Designing a minibinder against an eCIS core domain-containing protein

Our target is an eCIS core domain-containing protein from unclassified Hyphomicrobiales.

Target sequence: MSWYEPVAQVFFDVVFDIAPISCHSFTVPDCLARWIDTNMPGLKGVRHVSFYCCDSGDLPIGPIMNLVGARGLTLGDHVHIRQDICPIDQCNPDKVRLLLHELVHVEQYRADSGFPVKYIADHLRHGYQNNPAEIAARARAQSLLSAYMAANPCHEPRNGCRDGRRAQPPGGCLPLPSRLEHDPEIQRA

Starting binder: FLDLDNDDDDDDDDNDRLKKFLKALVEYYLETQGEKLRKTRPKAYVAFVLFKDFLDFLDDDDDDDDN

The predicted pose of the binder on its target:
Amino acid sequence: MSWYEPVAQVFFDVVFDIAPISCHSFTVPDCLARWIDTNMPGLKGVRHVSFYCCDSGDLPIGPIMNLVGARGLTLGDHVHIRQDICPIDQCNPDKVRLLLHELVHVEQYRADSGFPVKYIADHLRHGYQNNPAEIAARARAQSLLSAYMAANPCHEPRNGCRDGRRAQPPGGCLPLPSRLEHDPEIQRA
Amino acid sequence: FLDLDNDDDDDDDDNDRLKKFLKALVEYYLETQGEKLRKTRPKAYVAFVLFKDFLDFLDDDDDDDDN
Repeated sequence: MSWYEPVAQVFFDVVFDIAPISCHSFTVPDCLARWIDTNMPGLKGVRHVSFYCCDSGDLPIGPIMNLVGARGLTLGDHVHIRQDICPIDQCNPDKVRLLLHELVHVEQYRADSGFPVKYIADHLRHGYQNNPAEIAARARAQSLLSAYMAANPCHEPRNGCRDGRRAQPPGGCLPLPSRLEHDPEIQRA
Repeated sequence: FLDLDNDDDDDDDDNDRLKKFLKALVEYYLETQGEKLRKTRPKAYVAFVLFKDFLDFLDDDDDDDDN
């Protein structure tokens, strides 16, 4: 099995260097992007990550995501989100969690360019759920999401950070972290 | 890497999904950019072919009708 690792590494190096295929690019909302830059220094700037919404017609990534049932896919510095989840609304915790999860994979890649090959090896050895990369990404994304919700930095739908000195909308972008409140996707706000 | 719609007990499909993903991706790049890759980066082209062969080797179905 280990004989494949050098050729897999070349494959990923080339794929990550080739321009992304036909998905529709998007920009992370400014407030969320600033929060990410502060709280995920391993990214070395979220502006250096490419983000895409991919529908089933966006070859090759859209159909492949559909084929395997993927909501998100990170290839090196390129984050792909399935069309039905886009846009990433900084007020929607489930969408923010997905984005943060994929960004942890960017961190993992930036810490080790051999990450994609290691991911495959760990997957073959442990399966998806027990892949150390996925365990770490789930745990870190949840920790980051909890901090994001507690700080509530993007309280205004107009992309203002907490520093936006305006009257704050009640529960606007983020739900209050409370046992009395549900996920914002199902909240009235 | 892959964030699957994983709300059930189909853990056996997870290994199959990664393999499906990688096969589809390598095949797509070979089909659409393989000749360009062979001309401009022949060692990379060979790596793509060998990686595809590895992914094909991971298939346990090497006959047509296998019972």

Every structure and binding effect here is computed rather than measured, and could be mistaken.

Round 1. We begin with L2M and F51N. The binder's strand residue Leu2 touches target Leu73, while Phe51, in its second helix, rests on target Ala8, Phe11 and Ile120. The variant's affinity is estimated to be far lower than the starting design's. No reliable bound structure emerges, but a polar asparagine plausibly suits that hydrophobic patch poorly.

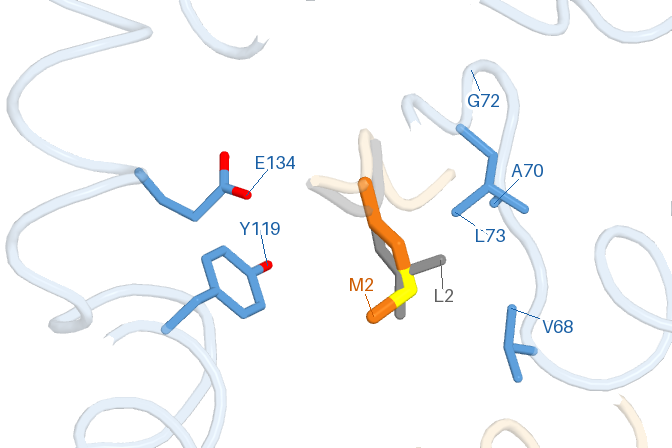
L2M near target Leu73 and Tyr119, with the old side chain gray, the new one orange and target residues blue. In every panel, a dashed line is a polar contact in that particular model; some don't hold up in repeat predictions, and the text doesn't count them.

Round 2. Next come Y29I and R41W. Tyr29, in the first helix, lies against target Val15 and Ile18, and loop residue Arg41 grazes target Val14 and Asp17. After these mutations, we expect a large loss in affinity. Ile29 only brushes Val15, while Trp41 meets Val14. Shorter reach at 29 and lost charge near Asp17 may both matter.

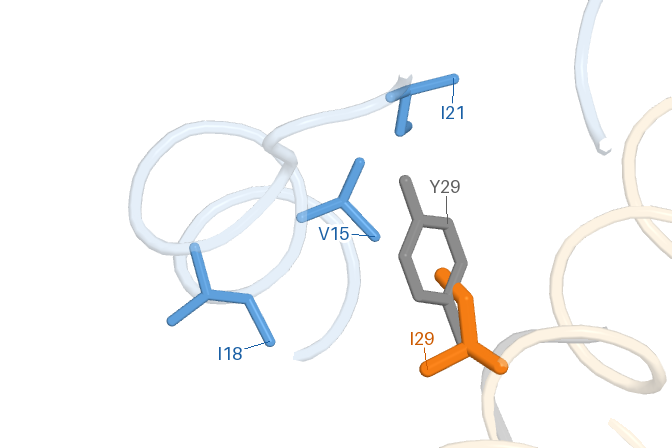
Y29I with target Val15, Ile18 and Ile21.

Round 3. Now take D5G, L22I and F54E. Asp5 forms a salt bridge with target Arg82, Leu22 touches target Phe12 and Ile120, and Phe54 sits against target Trp3 and Tyr4. The result is likely a much poorer binder. Its placement is too uncertain to read, though removing a salt bridge and putting charge against aromatic rings could each be costly.

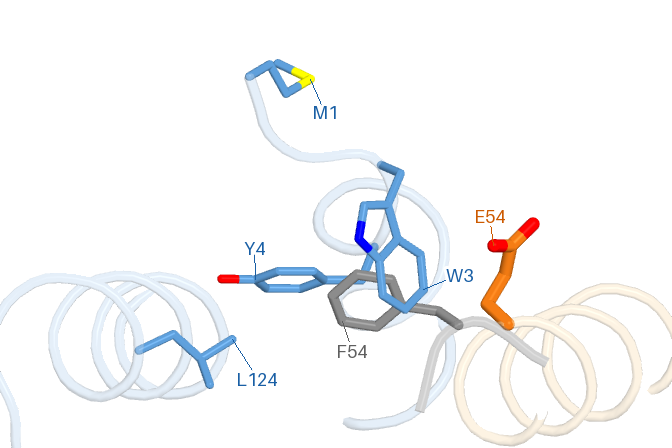
F54E with target Trp3, Tyr4 and Leu124.

Round 4. N15Y, R17Q and A24G all fall in the first helix. Asn15 hydrogen-bonds to target His123, Arg17 touches target Val68, and Ala24 meets target Ile64. The prediction classes this mutant as affinity-reducing. Gln17 adds a hydrogen bond to Val68's backbone, but Tyr15 finds no lasting partner and Gly24 hardly reaches Ile64. Glycine may also loosen the helix.

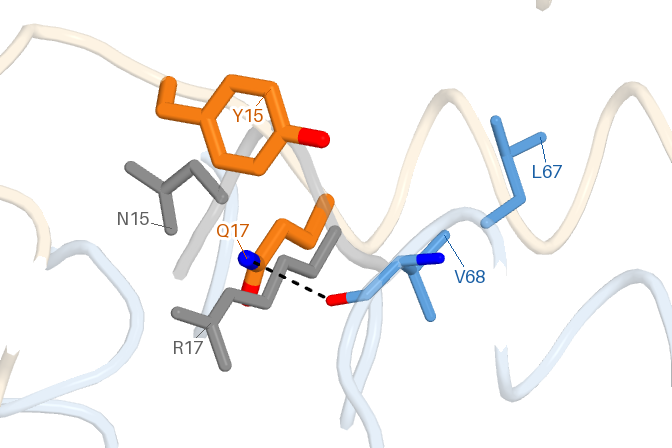
N15Y and R17Q near target Leu67 and Val68, with the old binder overlaid on the new pose.

Round 5. Let's talk about L4F, D14Y and K19I. Strand residue Leu4 touches target Ala70 and Tyr128, Asp14 contacts target His123 and Tyr128, and Lys19 has no regular partner. Together, the mutations are predicted to help binding. Phe4 now lies against Val68 and Tyr128, Tyr14 also rests on Tyr128, and Ile19 stays uninvolved. Aromatic packing around Tyr128 is a plausible cause, though no mutation is tested alone. All three enter the working design.

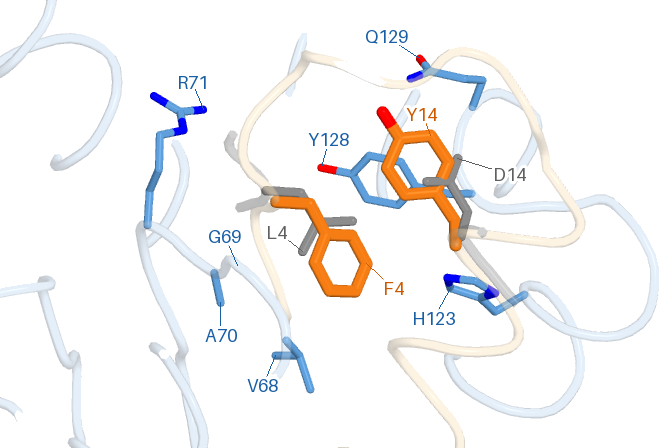
L4F and D14Y with target Val68, His123 and Tyr128.

Round 6. D61N and N67Q change residues near the binder's C-terminus that have no lasting hold on the target. The computed outcome leaves the complex about as stable as with the working design. Neither new residue engages the target, which probably explains the indifference, and neither is kept.

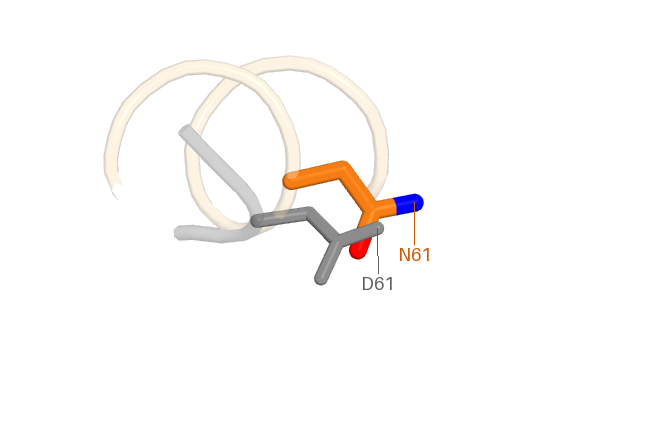
D61N, with no target residue near enough to draw.

Round 7. Consider L25F, E35P and F48L. Leu25 touches target Phe11 and Ile64, Glu35 has no steady partner, and Phe48 covers target Phe11 and Val14. This variant's affinity is estimated to be lower than the working design's. Phe25 reaches further, to target Val15, Pro60 and Leu75, Leu48 meets Val10 and Phe11, and Pro35 stays clear. Wider contact is no guarantee: the ring may crowd the interface, or proline may distort the first helix.

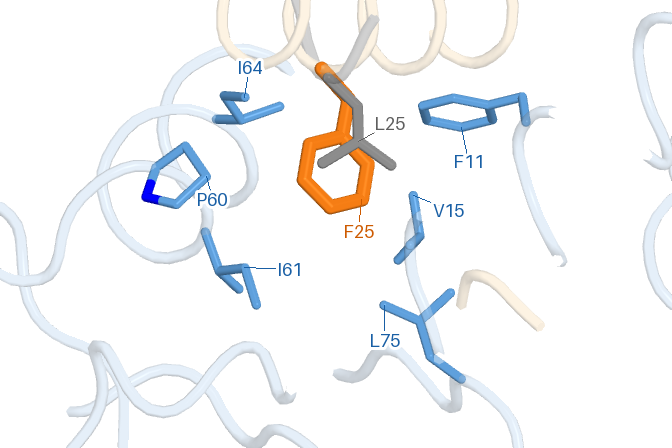
L25F with target Phe11, Val15, Pro60, Ile64 and Leu75.

Round 8. We turn to F21Y and Y28V. Phe21 nestles among target Ile64, Val68 and Leu73, and Tyr28 leans on target Pro60. After this pair, the binder is predicted to lose much affinity. Both positions keep their partners, so the contacts leave the drop unexplained. Perhaps a hydroxyl is unwelcome among those greasy side chains, or valine covers Pro60 less well.

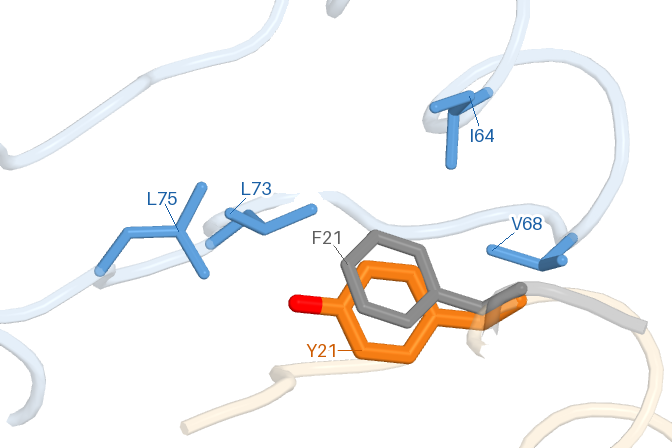
F21Y with target Ile64, Val68, Leu73 and Leu75.

Round 9. F1I, F4M and F48E each replace a ring. Phe1 touches target Phe12, Leu75 and Tyr119; Phe4, target Val68 and Tyr128; and Phe48, target Phe11 and Val14. This is likely a far poorer binder than the working design. Ile1 trades Phe12 and Leu75 for Phe115 and Pro116, Met4 only skims its neighbors, and Glu48 lies against Phe11. Looser packing and charge on a hydrophobic surface are both reasonable suspects.

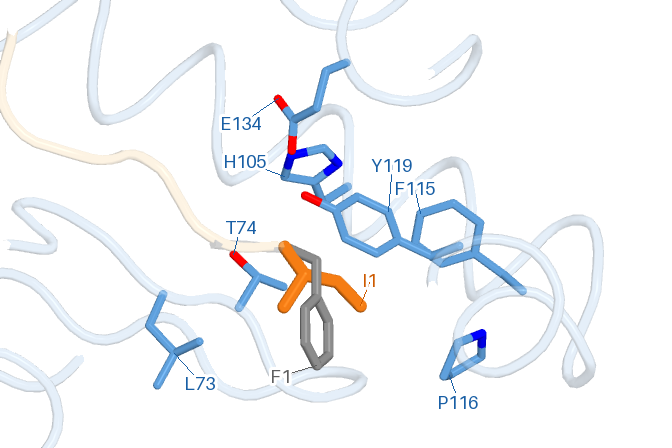
F1I with target Thr74, Phe115, Pro116 and Tyr119.

Round 10. Here we have F1S, D3E and F48I. Phe1 and Phe48 occupy the hydrophobic sites just described, while Asp3 pairs its backbone with target Arg71 and Gly72. The mutant is classed as affinity-reducing in the prediction. Glu3 gains a salt bridge to Arg71, and Ile48 retains Phe11 and Val14. Ser1 keeps a backbone bond to target Thr74 but gives up the ring's hydrophobic partners, probably the main cost.

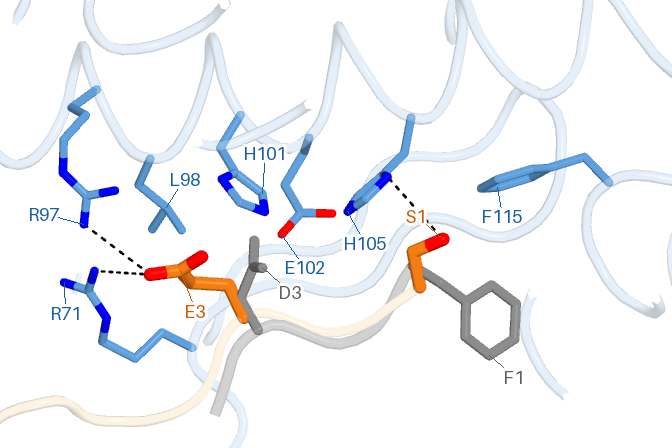
D3E and F1S with target Arg71, His101, His105 and Phe115.

Round 11. Let's look at D3E with V49I and L50Q. Asp3 sits near the like charge of target Glu102, Val49 has no lasting partner, and Leu50 touches target Val7. Predicted binding hardly changes, so the working design stands. Glu3 hydrogen-bonds to target His101 and Tyr128 but also nears Glu134, perhaps offsetting the gain. Gln50 still meets Val7, and Ile49 remains uninvolved.

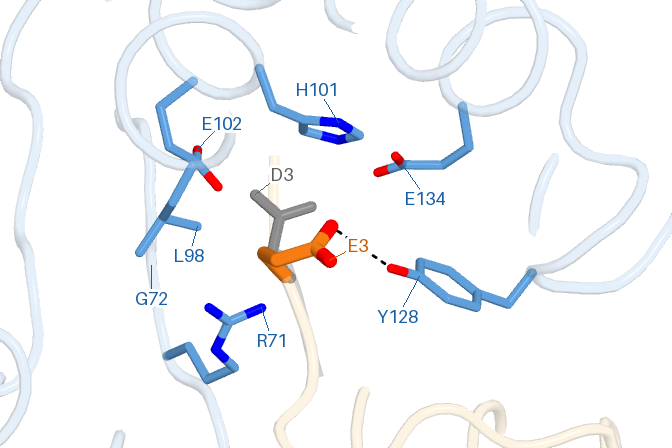
D3E with target Arg71, His101, Glu102, Tyr128 and Glu134.

Round 12. Next are F1W, F48I and F51I. Phe1 contacts target Phe12, Leu75 and Tyr119, while Phe48 and Phe51 share target Phe11. The modelled outcome is a strongly destabilized complex. Trp1 keeps its partners and adds Ile120, and both isoleucines reach Phe11, but binder Leu25 loses Phe11 and binder Phe54 loses Trp3. The helices may sit less snugly, suggesting that shape matters alongside hydrophobicity.

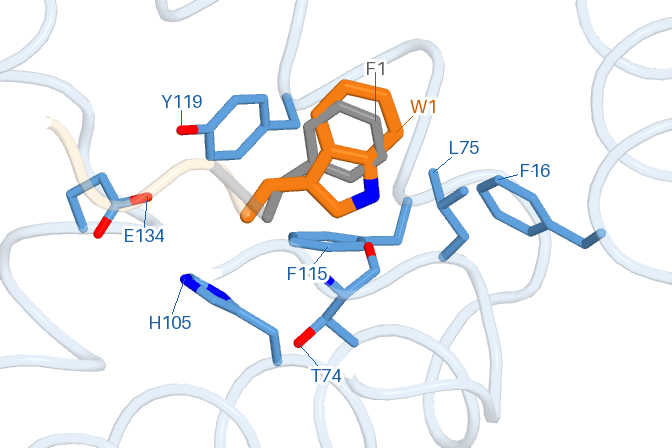
F1W with target Thr74, Leu75, His105 and Tyr119.

Round 13. D3E returns with A24S. Asp3 pairs with the target's strand, and Ala24 touches target Ile64. The variant's affinity is estimated to be close to the working design's, and we keep neither mutation. Glu3 preserves the pairing and forms a salt bridge with Arg71, though still beside acidic residues. Ser24 maintains the Ile64 contact, so both look like tolerated substitutions.

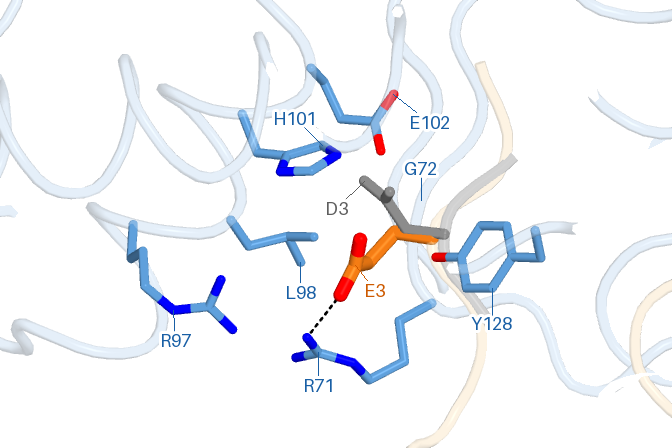
D3E with target Arg71, Gly72, His101 and Glu102.

Round 14. Now come L18R, K20Y and L37I. Leu18 rests on target Ile120 and His123, while Lys20 and Leu37 just brush target Val68 and Val14, respectively. With these mutations, we expect a steep loss in affinity. Tyr20 and Ile37 find target Leu67 and Ile18, but Arg18 leaves Ile120 for Tyr128, and binder Phe4 loses that tyrosine. The long, charged arginine may disrupt packing there.

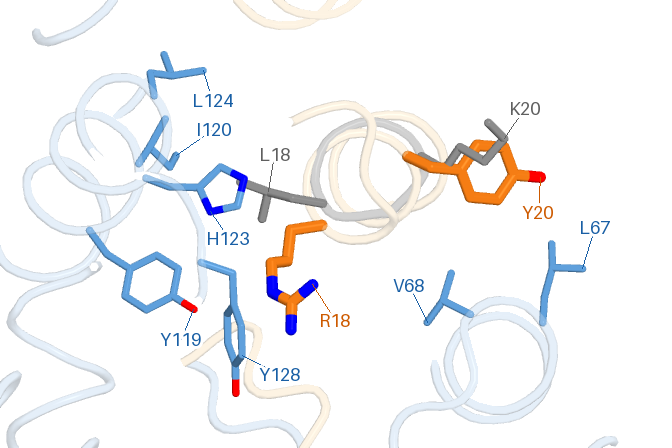
L18R and K20Y with target Leu67, Val68, Ile120, His123 and Tyr128.

Round 15. Take L2A and R41L. Leu2 touches target Leu73, and in the working design Arg41 forms a salt bridge with target Asp17. This too is likely a much poorer binder. Ala2 no longer reaches Leu73, and Leu41 has no lasting partner. Either loss could be responsible, and earlier mutations at both positions also accompanied large predicted drops.

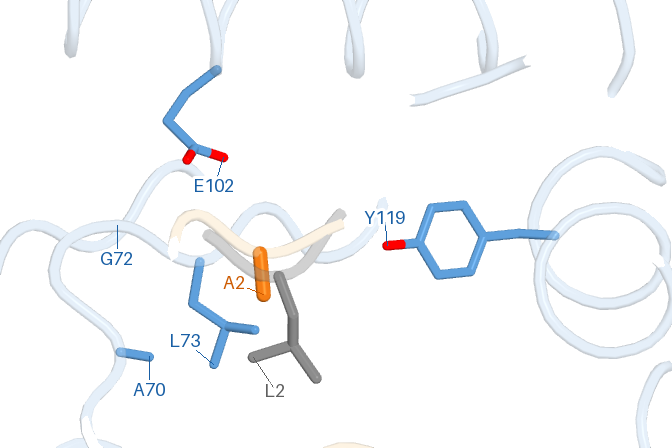
L2A with target Gly72, Leu73 and Tyr119.

Round 16. We try D3P, K20V and F54L. Asp3 makes backbone hydrogen bonds with target Arg71 and Gly72, Lys20 grazes target Val68, and Phe54 touches target Trp3 and Tyr4. The prediction classes the mutant as strongly affinity-reducing. Leu54 keeps its partners and Val20 meets Leu67, but the strand pairing disappears, along with binder Asp5's bonds to Gly69 and Arg82. Proline lacks a backbone NH, making it the likeliest cause.

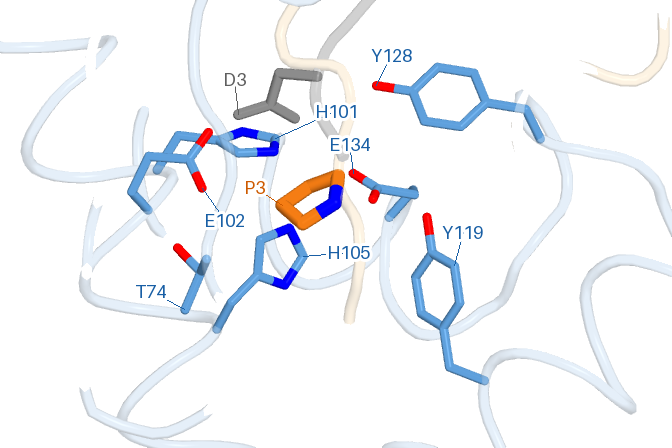
D3P with target Thr74, His101, Glu102 and His105.

Round 17. Let's talk about Q33Y and F48L. Gln33 has no steady contact, while Phe48 covers target Phe11 and Val14. The pair is predicted to help binding, and both join the working design. Leu48 keeps those partners, Tyr33 settles on target Ile18, and binder Tyr29 gains Val14 and a hydrogen bond to Ile18's backbone. Better coverage of this hydrophobic edge may explain the gain, although neither mutation is isolated.

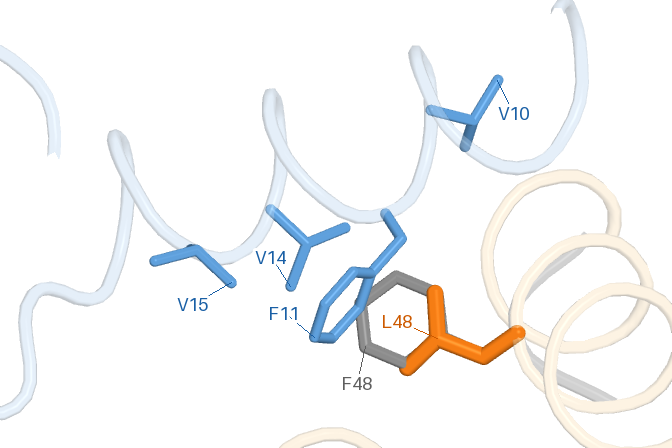
F48L with target Val10, Phe11, Val14 and Val15.

That gives the best design overall, carrying L4F, D14Y, K19I, Q33Y and F48L, with a confidently modelled interface and better predicted binding than the start.

Final binder: FLDFDNDDDDDDDYNDRLIKFLKALVEYYLETYGEKLRKTRPKAYVALVLFKDFLDFLDDDDDDDDN

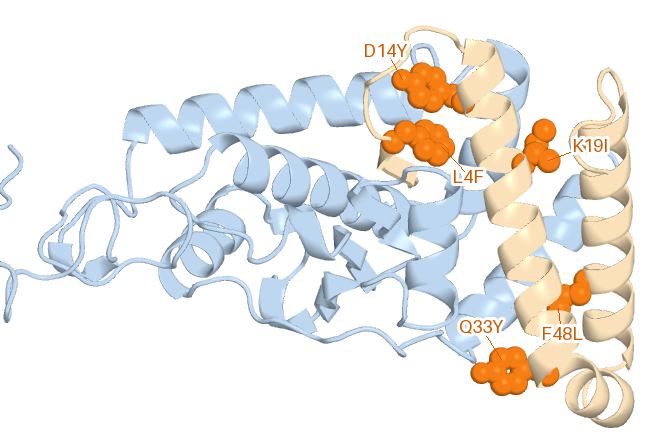
The final complex, with the target pale blue, the binder pale orange and side chains that differ from the start as orange spheres.

So what does this target want? The predictions favor a short binder strand paired with target Gly69 through Thr74, with Phe1 and Leu2 supplying hydrophobic packing, aspartate or glutamate at 3, and Asp5 facing target Arg82. They favor aromatics at binder positions 4 and 14 against target Tyr128, and Asn15 and Leu18 beside target His123.

Along the helices, they favor binder Phe21 and Leu25 and a small residue at 24 against target Ile64, tyrosines at 29 and 33 against target Ile18, and Arg41 opposite target Asp17. Binder Leu48, Phe51 and Phe54 cover the target's hydrophobic N-terminal region, while positions 49, 50, 61 and 67 appear more forgiving.

Because mutations came in groups, individual roles remain inferences. Still, the predictions argue against proline in the strand, glycine or proline in the first helix, replacing Phe1, and polar or charged groups at the hydrophobic positions 18, 21, 48, 51 and 54.